# Nanobody substitutions against the translation repressor RelE

Target, RelE from Alphaproteobacteria (possibly a single domain): MNKPFWKVVFTTKSEKTFFKLEVKVQKQIQGYLRTKIATSMNPRRLGKPLSGKLSGFWRYRVGDYRLICSIQDDELIVLMVTIGHRKDIYH

Starting nanobody: QVQLQESGGGLVQTGGSLRLSCKASGRTDLGNSNAWSRQAPGKQREFVASITRVIGRTYYSGSVKGRFTVSRDNAKETVYLQMNDLKPEDSAVYYCAAAGVLVGNGDLSDYDYWGRGTQVTVSS

Modelled complex:
């Protein structure tokens, strides 16, 4: 009947990281989240699940950056836990 | 959908103070980024101040820094603009804005939701 509408929420860490990024990268991530994730569409249609010690988290790719998220179905929230460069984020 | 409503504008003498409020209406929230802008007759809308939801990171235009303070009450889903030491140059319609995602400093074009505005008039 009603389509769910997903919100994006940031942790303190991910908000701080966002503002340390170059403005061009900020715009890329902002645009991705606004148009692809914070919508009525299924957030799991994009990205991939993580495994191992990050099991239960979801990952999106935006250029050279990775967005590690917790998708909270009951609240309709995609929580940005970590934002990092692909070289740095899996360690 | 975010719906915004400003209040607190009015007529004030030079050197006086006003506090503007901006509420998200209904059961909506203010999103992750909020800003105040203003527009005087015959001028373009200009950035005034911004604040983020989680850290409360603030940014001010040079013309208001030190005189204006933006703040946010997350429990009330309300953003405030405290305006002190007001000058005739501050007379304008003041608009609040919100974005569902984080927006970088000073870029009004990235805000998706705007209020209808509240008039501030500073007399000599």

The site spanned RelE's strand at K7–F10 and helical residues from T12 to R34. The binder's CDR1 met the strand, CDR2 lay around target E15, and CDR3 reached from target F10 and F19 to K27 and R34. Nanobody numbering is sequential along the chain. All structures and outcomes were computed from models of the interface, not measured.

## D29→N

With D29→N in CDR1, predicted affinity was neither gained nor lost. The aspartate had formed a salt bridge with target K7, which asparagine only grazed. The charge therefore seemed dispensable, and the starting design remained the running best.

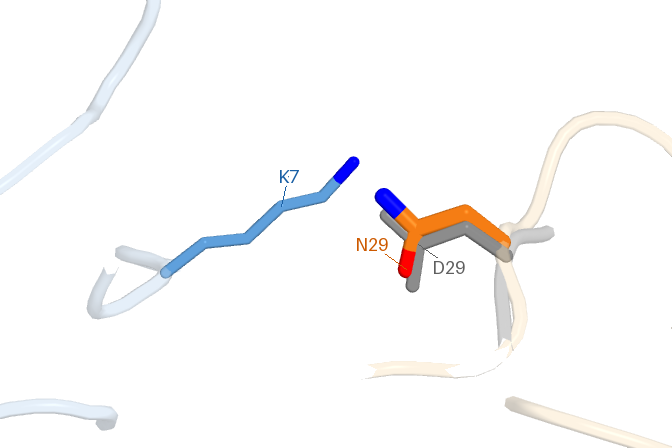
D29→N beside target K7, with the old side chain gray, the new one orange and target residues blue. Each close-up shows one of several predicted models, with close polar atoms joined by dashes; the description keeps to bonds found in a majority of the models.

## N32→L and T52→R

If tested, this variant would be expected to fall far behind the running best. Binder N32 (CDR1) had hydrogen-bonded to target V8's backbone and rested against F10, while T52 (CDR2) had hydrogen-bonded to target E15 and touched F19. The variant could not be placed reliably, so neither substitution could be singled out. Both were dropped.

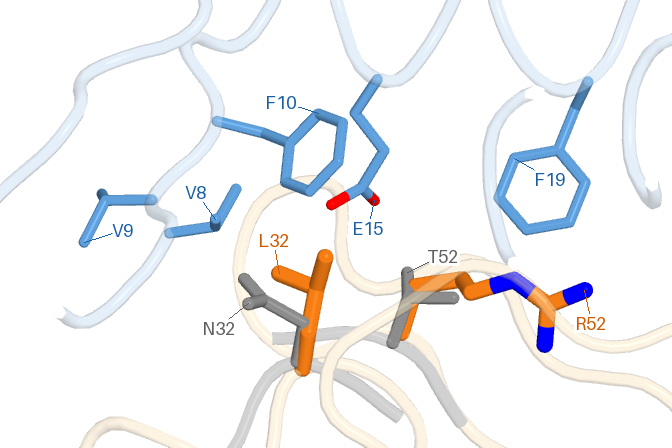
N32→L and T52→R laid onto the earlier design's pose, with target V8, V9, F10, E15 and F19.

## G100→V

G100→V in CDR3 favored binding in the model. Glycine had skimmed target V8, and valine skimmed both V8 and R34, while binder V54 lost its backbone hydrogen bond to target E15. These contacts hardly explained the gain, though valine may have stiffened the loop. This variant became the running best.

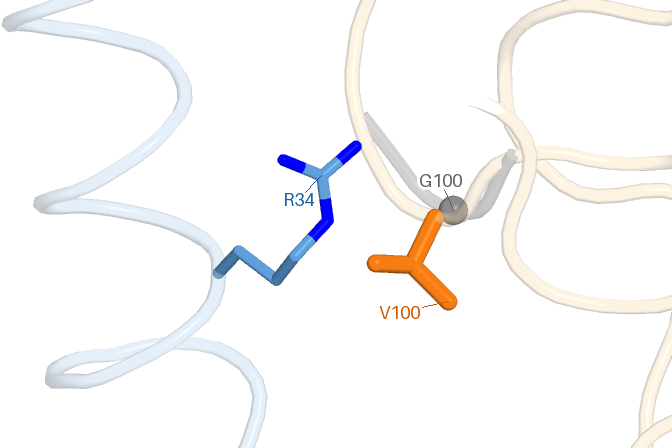
G100→V near target R34.

## V100→Q and L102→F

These CDR3 substitutions caused a large predicted loss of affinity. Glutamine leaned against target A38. Phenylalanine kept leucine's contacts with target F10, E15, F18 and F19 but lost its backbone hydrogen bond to Q30, and binder D110 lost one to target R34. The loop may have shifted unfavorably, and the pair was discarded.

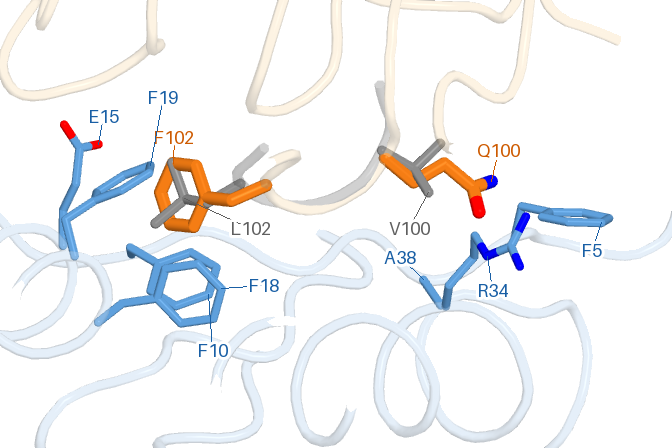
V100→Q and L102→F with target residues including F10, F18, F19, R34 and A38.

## R27→Y

R27→Y in CDR1 was predicted to come out level with the running best. Arginine had no lasting partner, whereas tyrosine lay against target N2 and hydrogen-bonded to it. A contact so near the possibly mobile chain end may be worth little, and R27 stayed.

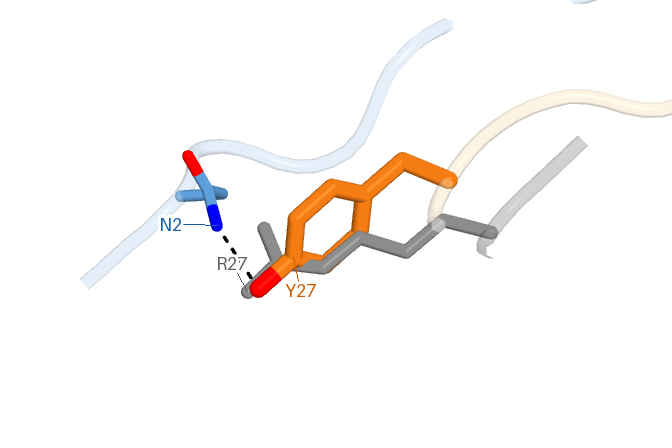
R27→Y beside target N2.

## R53→P and D107→L

Together, R53→P in CDR2 and D107→L in CDR3 had a neutral influence on modelled binding. Position 53 traded a glancing contact with target V9 for one with E15, and leucine gave up the salt bridge to target K27. That bridge looked expendable, unless other shifts offset it, such as binder V54's restored hydrogen bond to target E15. Neither substitution was kept.

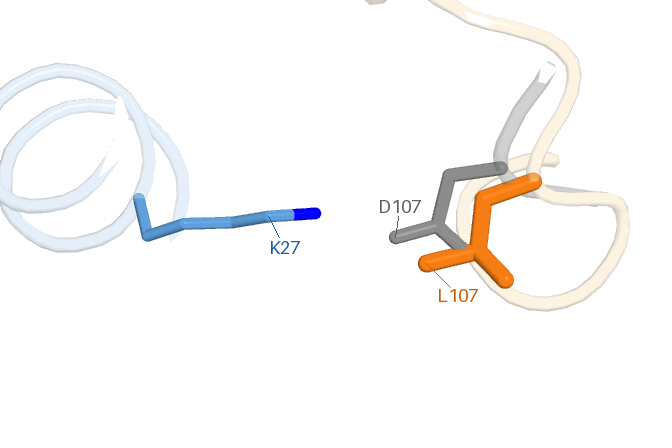
D107→L beside target K27.

## D29→V

As a result of D29→V, predicted affinity fell sharply. Like asparagine, valine lost the salt bridge and only brushed target K7, so lost charge alone could not explain the drop. This CDR1 position probably needed a polar or unbranched side chain, and D29 stayed.

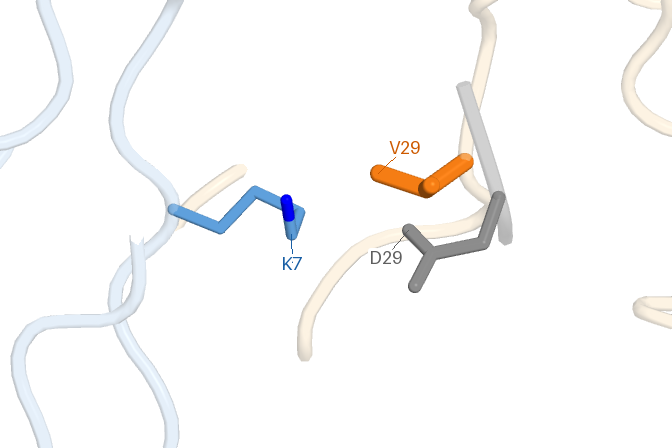
D29→V beside target K7.

## N32→W

In a test, N32→W would be expected to trail the running best by a wide margin. Tryptophan kept the hydrogen bond to target V8's backbone but lay against K7 and V9 instead of F10. Its large ring may have fitted poorly along the strand, and it was not retained.

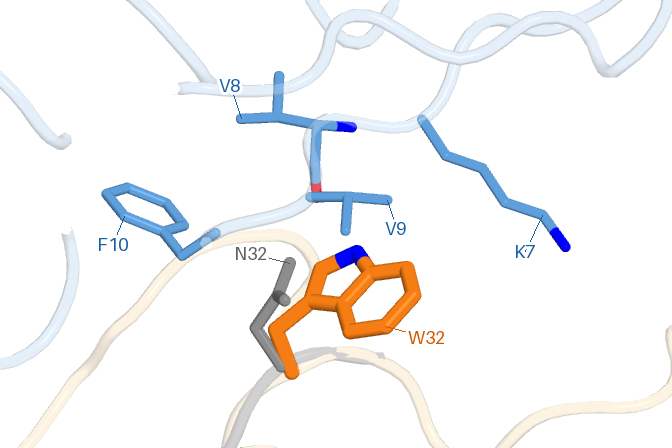
N32→W along target K7, V8, V9 and F10.

## L102→F

L102→F alone strongly disfavored predicted binding. Phenylalanine touched the same target residues as leucine (F10, E15, F18 and F19) and kept the backbone hydrogen bond to Q30. The contacts did not explain the loss, but a rigid ring may have been too bulky for this largely aromatic patch. L102 stayed.

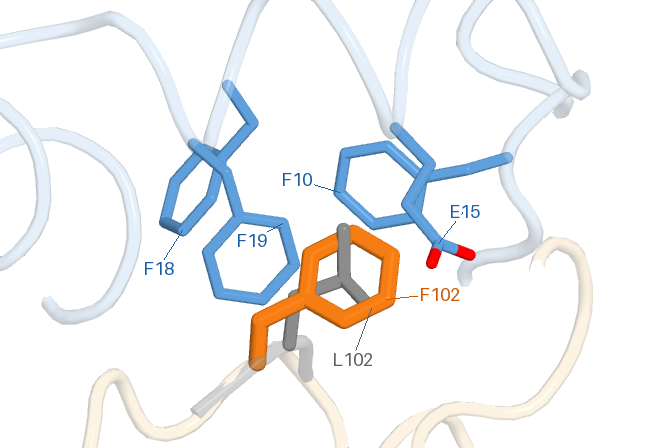
L102→F among target F10, E15, F18 and F19.

## N32→V

Much predicted affinity was lost with N32→V. Valine made only faint contact with target V8, giving up the hydrogen bond and the contact with F10. With tryptophan also faring badly, the position seemed to prefer a polar side chain. The running best was unchanged.

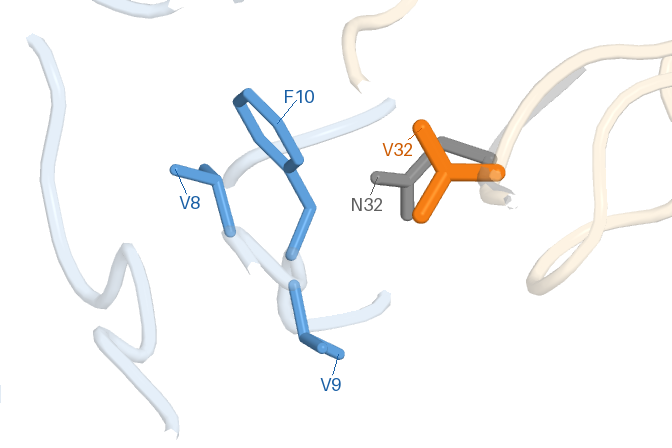
N32→V beside target V8, V9 and F10.

## G104→F

G104→F in CDR3 was projected to finish far behind the running best. Glycine had lightly touched target F19 and Q30, and phenylalanine pressed against F19. The added contact did not account for the drop; the loop may have needed glycine's small size or backbone freedom. G104 was retained.

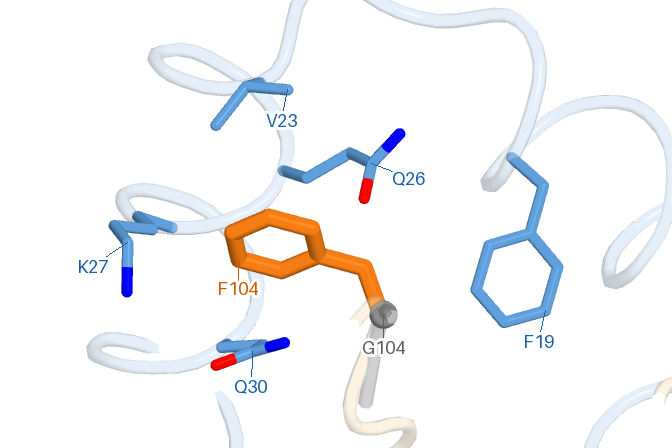
G104→F near target F19, V23, Q26, K27 and Q30.

## G56→D

G56→D in CDR2 neither favored nor disfavored computed binding. Aspartate, like glycine, stayed at the fringe of target E15, although binder V54 regained its backbone hydrogen bond to that residue. The side chain had little to engage and was not kept.

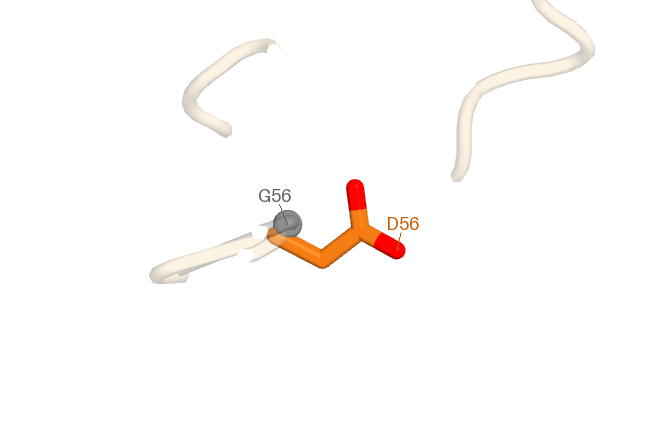
G56→D, with no target residue close enough to be drawn.

## G56→L

With G56→L, predicted affinity was gained. Leucine also only skirted target E15, but binder V54 now nestled against E15 as well as regaining the hydrogen bond. Since aspartate had restored that bond without benefit, leucine may have helped indirectly by seating CDR2 more snugly. This variant became the running best.

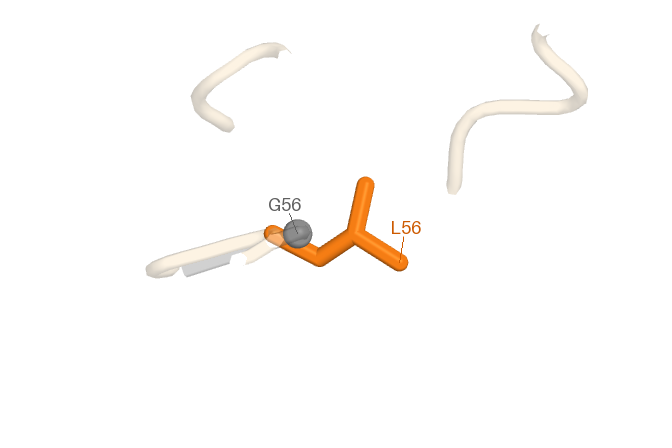
G56→L, with no target residue within drawing range.

## N32→Y and L102→Y

If tested, this variant should, by the prediction, land well below the running best. No dependable binding arrangement emerged to replace N32's contacts with the target strand or L102's with the aromatic patch. The result echoed the earlier trouble with rings at both positions, without separating their effects. Both were dropped.

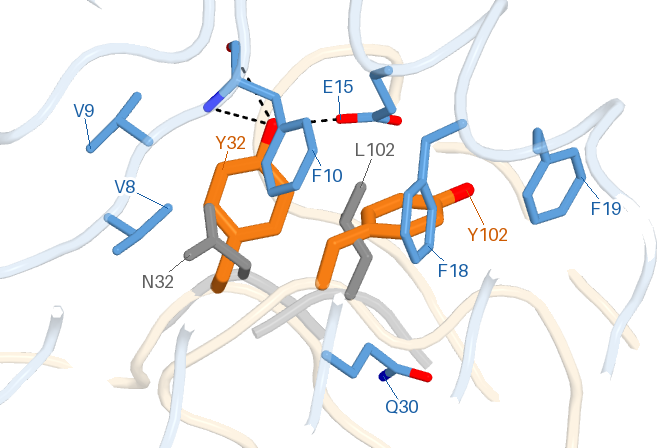
N32→Y and L102→Y with target residues including V8, F10, F18 and F19.

## V101→A and D112→P

This CDR3 pair heavily disfavored binding in the model. Alanine kept valine's contacts with target Q30 and L33 but no longer reached R34. Proline touched R34 without aspartate's salt bridge, and binder D110 lost its backbone hydrogen bond there. A looser hold on R34 was a plausible cause, though neither substitution was isolated, and neither was kept.

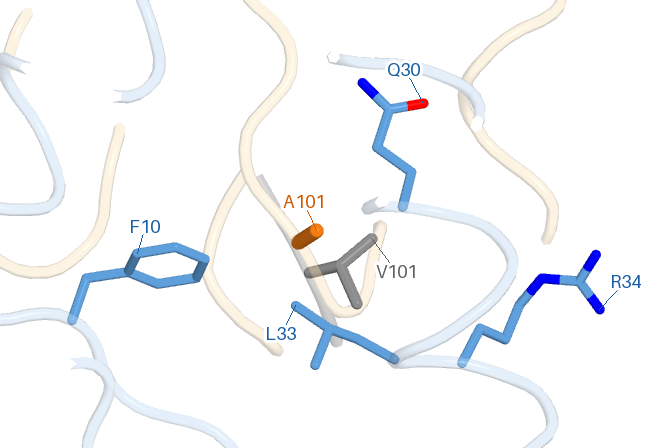
V101→A near target F10, Q30, L33 and R34.

## N32→E and I55→A

As a result of N32→E in CDR1 and I55→A in CDR2, predicted affinity rose. Glutamate only grazed target V8 and V9, so asparagine's hydrogen bond was apparently not essential. Alanine kept isoleucine's backbone hydrogen bond and side-chain contact with target E15 but let go of T12 and K16.

Elsewhere, binder V54 lost its contacts, while T52 settled against target E15 and V103 and G104 engaged target Q30. The binder may have reseated itself more favorably, but neither substitution could be credited alone. The pair was carried forward.

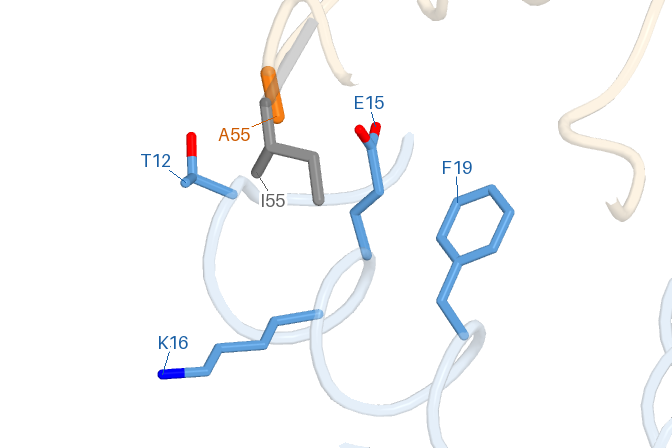
I55→A near target T12, E15, K16 and F19.

## What RelE asks of a binder

The best design combined N32→E, I55→A, G56→L and G100→V. Its modelled interface was confident, and it was predicted to bind far better than the starting nanobody.

Final sequence: QVQLQESGGGLVQTGGSLRLSCKASGRTDLGESNAWSRQAPGKQREFVASITRVALRTYYSGSVKGRFTVSRDNAKETVYLQMNDLKPEDSAVYYCAAAVVLVGNGDLSDYDYWGRGTQVTVSS

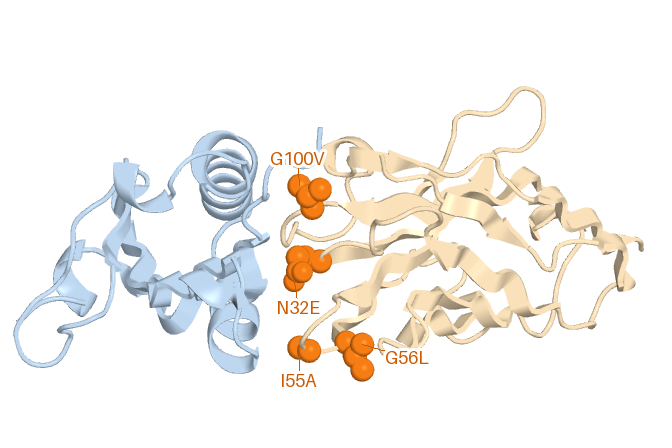
The final complex, with the target pale blue, the binder pale orange and side chains differing from the start as orange spheres.

The predictions favored an aliphatic CDR3 center flanked by acids. Binder L102 sat among target F10, F18 and F19, V101 lay against target L33 and R34, and G104 hydrogen-bonded through its backbone to target Q30. Binder D107 and D110 paired with target K27, and D112 with R34. In CDR2, T52 and A55 held target E15. Away from the close contacts, leucine at binder position 56 and valine at 100 were preferred to glycine.

Near the target strand, the predictions favored polar side chains: aspartate or asparagine at binder position 29, and asparagine or, alongside A55, glutamate at 32. They argued against hydrophobic replacements at those two positions, aromatic rings at 102 or 104, and changes that loosened the hold on target R34.